Interviewer: What surface does this 64-residue minibinder cover? The target is an adenylate/guanylate cyclase domain-containing protein from a Chloroflexota bacterium.

Target sequence: MLERSDHNNLLLPGERRQVTMLNSDIAGFSRLSQTMEAEELVGFLNDYFSRMIEVVLEHGGNIDKFQGDGMLVVFGAPNPMSDHAPRALAAARAMIREIDRLNRELVDDGRPAISVGIGLDTGEVVAGHVGSRRRLEFTLIGVPVNNSAYLSKVRPAKVLMSETTRGALPSSDLQPIYQLQVTVTTPD

Starting binder: MFAKDPLSKKITEVQARIFKRKVKENPELKEEYLAQFVKALKAQFNVSKDDKKIIDEMKDIFLR

This is the structural model for those sequences.
């Protein structure tokens, strides 16, 4: 019931859709960034995100936004995707493998490895344009956006999925990998 | 021209490669894949209006 004032903001009708959200977050990034010159930091982030972009898009994800060192990805929008949860999990596994490769390069260069948290949540979002008539922005609105972000920030950094994501997977996809953990979050 | 920064260029390049590969595998679905490619880029870059010039640029990238 905490609606904003209706000045120049319009919530336009959007399409409701079941999706899987993937959110990522570099653990301790604020501290890491303070150890780098600005040009070095930009180079690191561009390389990191370029690798993550390749992996995510190859698995059918669509990148909603980058937020600092974080990345918000949707599987199942704007184009529908019946296997959005298995695809998101496969993407998370591939991201971890690529991060492991990047970390070997960093260590070989005498630099500390990074740890990345990844959160997965499956549920309904509204996909559409939100804002005033003059400043419409495409966005995703729904609980899975916030829950995936929360899960990505759990420490120590790991891959976590919600119960709704686990429930949307075939049994065969639940095989663990070294850096993947399944955590069930009961909705309230 | 819409995708000017390095990450936006990377996204566009990878998406184009992916959908072109899909067309190669299933040529009869070319128009469907083109529509999906445009839809994904419109969402990615907040093309909030049916800007014909920008949409034509997206199609040109896909078709070249």
């Amino acid at each position: 019931m905490l609606e904003r004032s209706d000045h120049n903001n319009l919530l336009l009708p959007g399409e409701r859709r079941q999706v899987t959200m993937l959110n990522s977050d570099i653990a301790g990034f604020s501290r890491l960034s303070q150890t780098m010159e600005a040009e070095e930091l930009v180079g690191f982030l561009n390389d990191y995100f370029s690798r993550m972009i390749e992996v995510v898009l190859e698995h059918g994800g669509n990148i909603d936004k980058f937020q600092g060192d974080g990345m918000l990805v949707v599987f199942g929008a704007p184009n529908p995707m019946s296997d959005h949860a298995p695809r998101a999990l496969a993407a998370a596994r591939a991201m971890i493998r690529e991060i492991d490769r990047l970390n070997r390069e960093l260590v070989d260069d005498g630099r500390p490895a990074i740890s990345v948290g990844i959160g997965l949540d499956t549920g309904e979002v509204v996909a559409g344009h939100v804002g005033s008539r003059r400043r419409l922005e495409f966005t995703l609105i729904g609980v899975p956006v916030n829950n995936s972000a929360y899960l990505s920030k759990v420490r120590p950094a790991k891959v976590l999925m919600s119960e709704t994501t686990r429930g949307a997977l075939p049994s065969s996809d639940l095989q663990p990998i070294y850096q993947l953990q399944v955590t069930v979050t009961t909705p309230d | 021209m819409f995708a000017k920064d390095p990450l936006s260029k990377k996204i566009t390049e990878v998406q184009a490669r992916i959908f072109k590969r899909k067309v190669k595998e299933n040529p009869e679905l070319k128009e469907e894949y083109l529509a999906q490619f445009v839809k994904a880029l419109k969402a990615q870059f907040n093309v909030s209006k049916d800007d014909k010039k920008i949409i034509d640029e997206m199609k040109d990238i896909f078709l070249r």

Designer: Its first helix lies along the target's hydrophobic Phe49, Ile53, Leu57, Ile63 and Phe66, bordered by acidic Glu54 and Glu58. Its second helix and following loop reach the target's Pro78, Asn79 and Phe138. All structures and binding outcomes here are computer predictions, not measurements.

Interviewer: Q36E, A40I and K49P: keep or toss?

Designer: Keep; predicted binding improves, making this the running best. In the second helix, Ile40 rests against the target's Asn62 and Pro78, which alanine only grazed. Glu36 preserves the backbone hydrogen bond to target Asn79, and loop residue Pro49 reaches target Leu136. Fuller packing may help, though no edit is isolated.

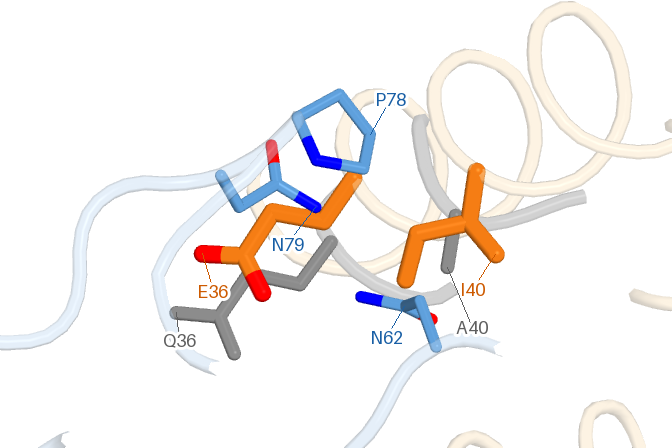
A40I and Q36E beside target Asn62, Pro78 and Asn79, with old side chains gray, new ones orange and target residues blue. Dashes in these pictures mark polar contacts in a single prediction; the text goes by what most predictions agree on, which may be fewer bonds.

Interviewer: How's binding affected by L7K, R17E and Q44F?

Designer: Very negatively in the prediction, which finds no reliable placement. The binder's Leu7 sat against target Phe49, Ile53 and Phe66, its Arg17 paired with Glu54 and Glu58, and its Gln44 hydrogen-bonded to Ile63's backbone. Charge on a greasy patch, or acid facing acid, could each hurt.

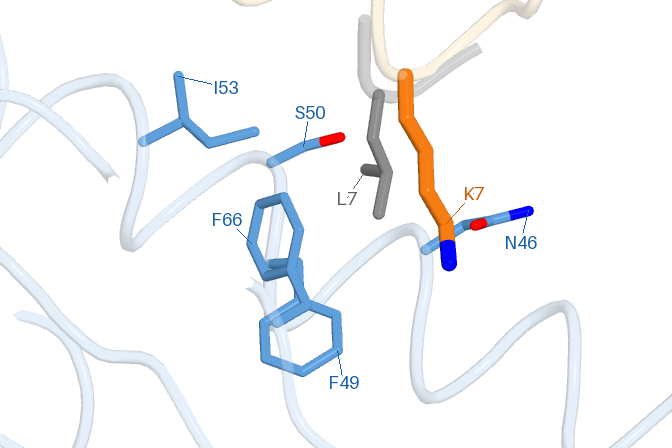
L7K, overlaid on the earlier pose, near target Phe49, Ile53 and Phe66.

Interviewer: Verdict on L7F, K10Y and I18L?

Designer: Strongly detrimental, as modelled. Phe7 and Leu18 retain their predecessors' partners, but Tyr10 trades a salt bridge with target Glu54 for a hydrogen bond. The binder's Gln15 also loses target Asn62, and its Arg17 loses Glu58. Bulkier rings may nudge the first helix out of position.

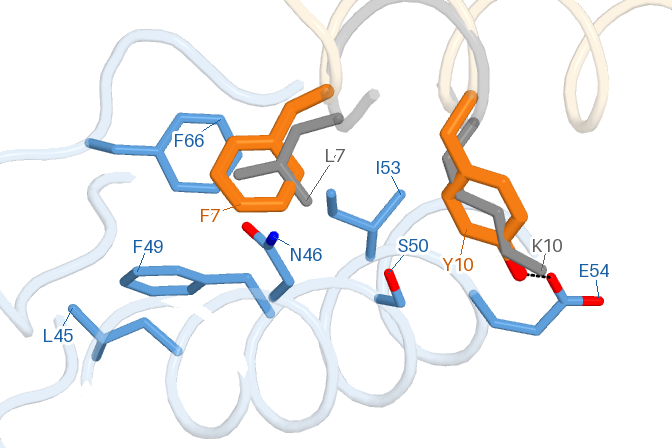
L7F and K10Y near target Phe49, Ile53, Glu54 and Phe66.

Interviewer: Do T12V and K42L compromise recognition of the target?

Designer: No, predicted recognition improves, and this becomes the running best. Binder position 12 makes no lasting contact before or after, and position 42 only brushes target His129 either way. The contacts don't explain the gain.

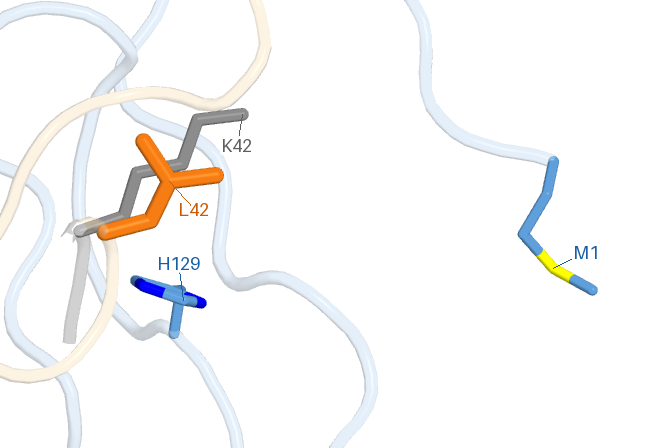
K42L near target Met1 and His129.

Interviewer: I need a binder at least as good as the running best. Does the I11F, Q15I mutant clear that bar?

Designer: No, it is predicted to fall far short, with no dependable pose. The binder's Ile11 nestled among target Ile53, Ile63 and Phe66, where phenylalanine may be too large. Isoleucine also cannot reproduce Gln15's hydrogen bond to target Asn62.

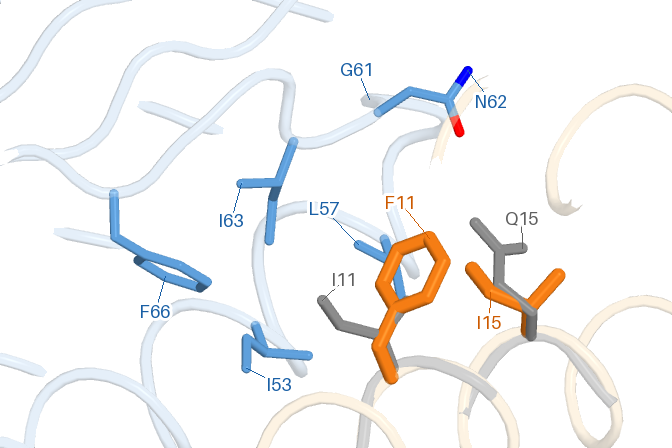
I11F and Q15I, superimposed on the earlier pose, near target Ile53, Asn62, Ile63 and Phe66.

Interviewer: Keep or toss L7A, K39R and Q44L?

Designer: Toss; computed binding worsens sharply and the placement becomes uncertain. Alanine probably underfills Leu7's spot, and leucine lacks the amide Gln44 offered to target Ile63. Arg39 keeps a positive charge where lysine lay against target Pro78, close to the target's own Arg17.

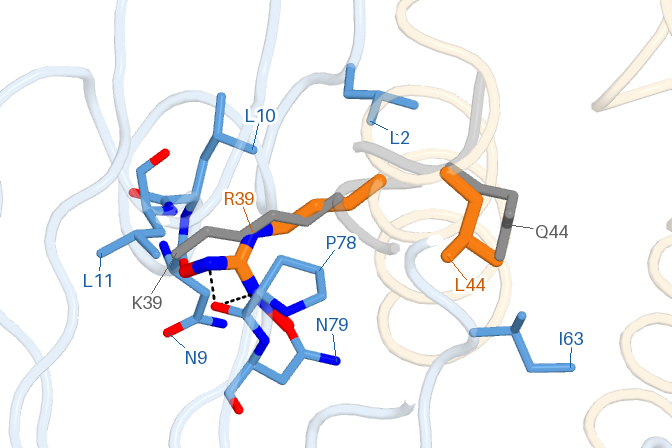
K39R and Q44L near target Ile63, Pro78 and Asn79.

Interviewer: What do I18N, R21N and N46K do to binding?

Designer: They weaken it, the model suggests. Asn18 scarcely reaches target Leu57 and Glu58, which isoleucine covered, and Asn21 drops the Glu58 salt bridge. In the binder's loop, Lys46 loses the hydrogen bond to target Phe138's backbone. Any of these losses could contribute.

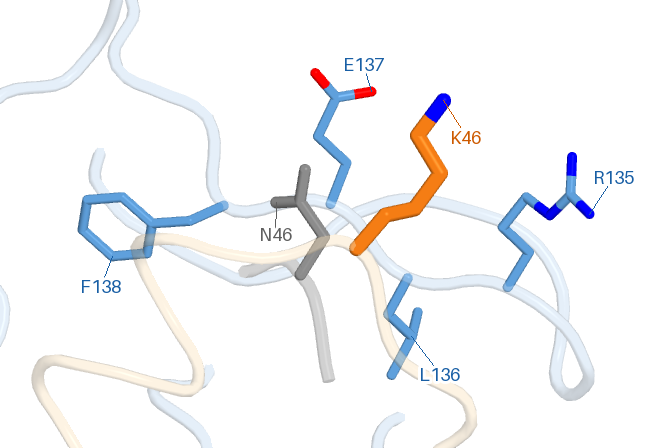
N46K beside target Leu136, Glu137 and Phe138.

Interviewer: Your verdict on V14F, Q44H and D50I?

Designer: Highly detrimental by prediction, with no convincing pose. A ring may crowd the space where binder Val14 met target Leu57, and histidine may miss Gln44's hydrogen bond. Isoleucine also removes the salt bridge that loop residue Asp50 makes with target Arg133 in the running best.

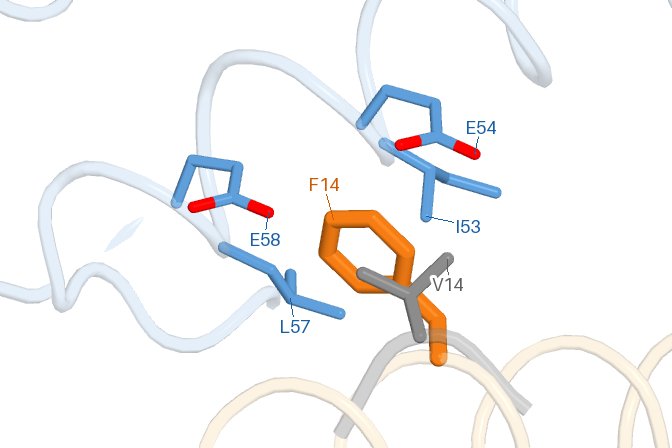
V14F, placed on the earlier pose, near target Ile53 and Leu57.

Interviewer: Is recognition compromised by R17I, R21F and D50S?

Designer: Yes, severely in the model, which cannot place this mutant confidently. The edits remove the binder charges that paired with target Glu54, Glu58 and Arg133. Hydrophobic replacements probably suit the acidic pair poorly.

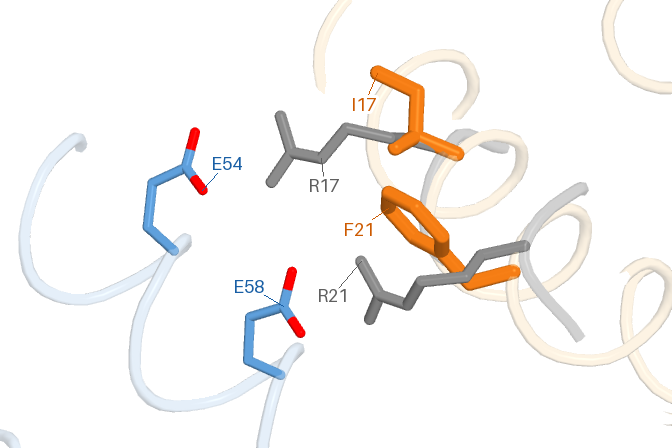
R17I and R21F, overlaid on the earlier pose, facing target Glu54 and Glu58.

Interviewer: Does the M1S, K30L mutant at least equal the running best?

Designer: Yes, it roughly matches it in predicted binding, but isn't carried forward. Neither binder position, at the chain's start or in the second helix, holds a contact before or after.

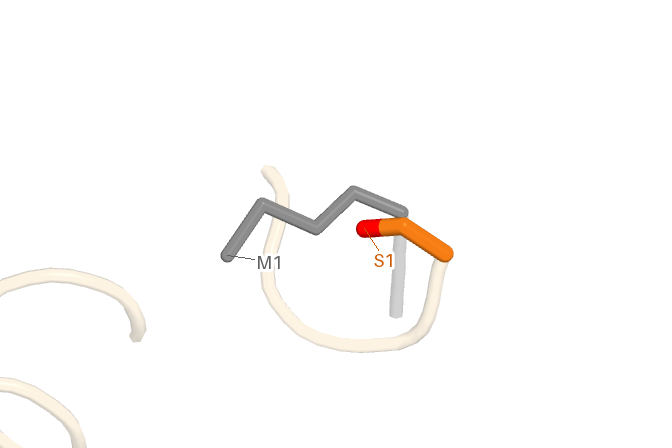
M1S, with no target residue near enough to draw.

Interviewer: R21K, K39S and N46D: keep or toss?

Designer: Either; expected binding is about the same, so the running best stays. Lys21 preserves the salt bridge to target Glu58, and Asp46 the hydrogen bond to Phe138's backbone. Ser39 largely lets go of target Pro78 but removes a positive charge near target Arg17, effects that may cancel.

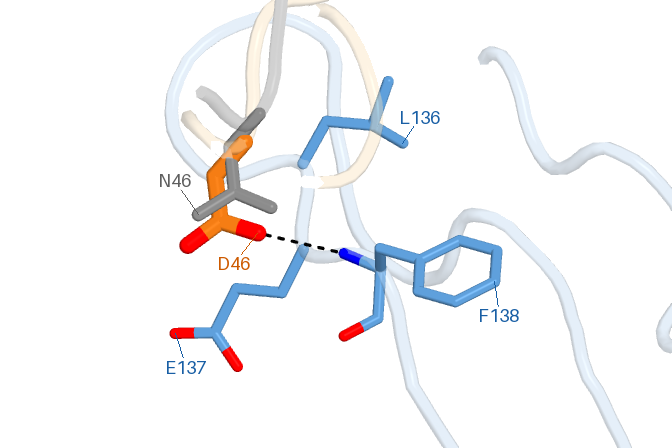
N46D alongside target Leu136, Glu137 and Phe138.

Interviewer: How's binding affected by L7K with I40V?

Designer: Very negatively, as computed. Lys7 still touches target Phe49, Ile53 and Phe66, and Val40 still meets Asn62 and Pro78. The partners are unchanged, so I suspect the cost of putting charge against a hydrophobic patch, though the smaller valine may contribute.

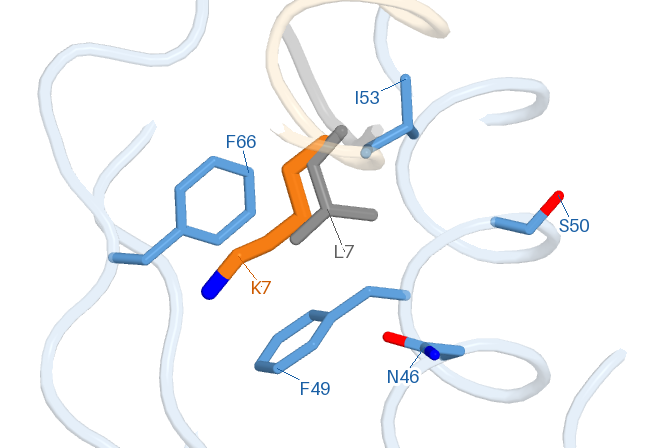
L7K against target Phe49, Ile53 and Phe66.

Interviewer: And the verdict on R17Y with R21K?

Designer: Strongly detrimental in the prediction, leaving no trustworthy pose. R21K was tolerated in an earlier combination, so suspicion falls on Tyr17, which cannot replace arginine's salt bridges to target Glu54 and Glu58.

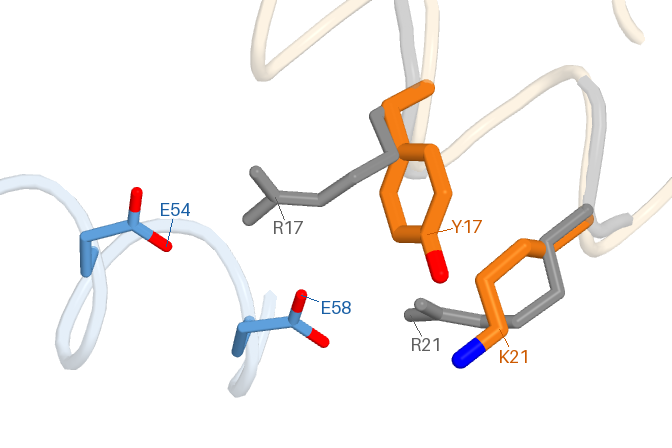
R17Y and R21K, superimposed on the earlier pose, opposite target Glu54 and Glu58.

Interviewer: Do K20R, F62L and R64Q compromise recognition?

Designer: No, modelled recognition improves, giving a new running best. These binder positions, in the first helix, third helix and tail, make no sustained target contact before or after. The binder's Lys10 newly touches target Ser50, but the cause of the gain is unclear.

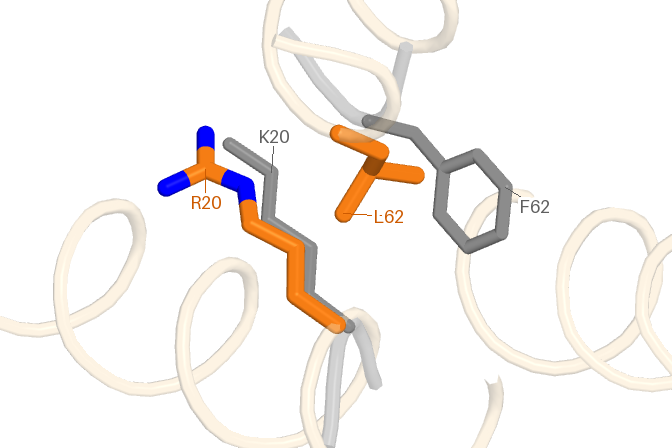
K20R and F62L, with no target residue close enough to show.

Interviewer: Does the E36P, A43W mutant meet the bar of the running best?

Designer: Yes, predicted binding is about level, and the edits aren't retained. Trp43 adds target Asn62, Ile63, Asp64 and Val74 to alanine's Pro78 and Phe138. However, Pro36 keeps only the backbone hydrogen bond to target Asn79, and binder Ile11 loses target Leu57. Gains and losses may offset.

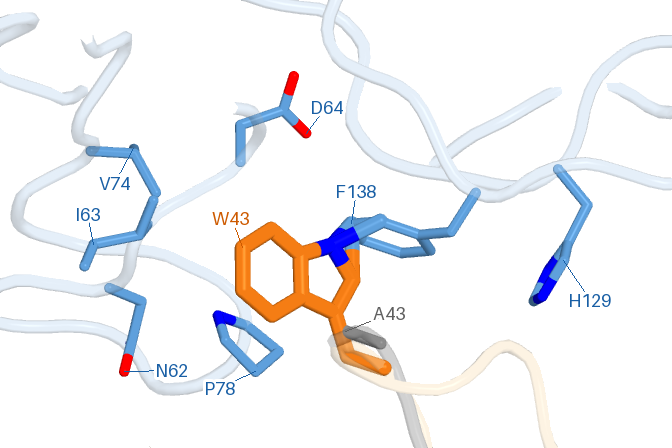
A43W among target Asn62, Ile63, Asp64, Val74, Pro78 and Phe138.

Interviewer: Which design is best overall?

Designer: The one carrying Q36E, A40I, K49P, T12V, K42L, K20R, F62L and R64Q. It is predicted to bind far better than the start, with a confidently modelled interface.

Final binder: MFAKDPLSKKIVEVQARIFRRKVKENPELKEEYLAEFVKILLAQFNVSPDDKKIIDEMKDILLQ

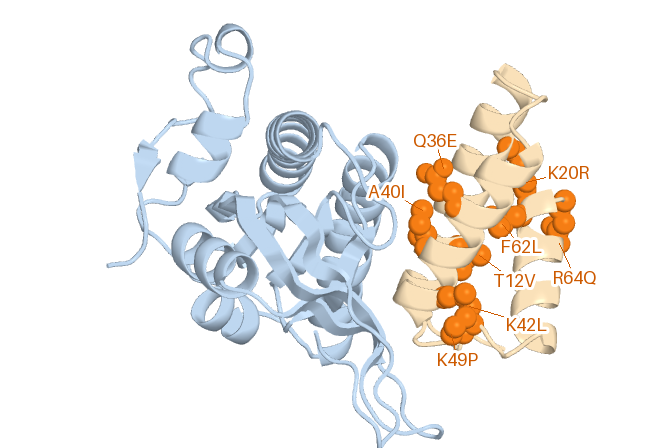
The final complex, with the target pale blue, the binder pale orange and changed side chains as orange spheres.

Interviewer: So what does this target want from a binder?

Designer: The predictions favor aliphatic side chains at binder positions 7, 11, 14 and 18, covering the target's hydrophobic patch, and positive charges at 10, 17 and 21, facing Glu54 and Glu58. Lysine appears acceptable at 21. They also favor hydrogen bonding from Gln15, Gln44 and asparagine or aspartate at 46, with Ile40 against target Pro78.

They disfavor charge or alanine at binder position 7, aromatic rings along the first helix's contact face, and replacing the binder's Arg17 or Gln44. Because the edits came in groups, each single-position preference remains an inference.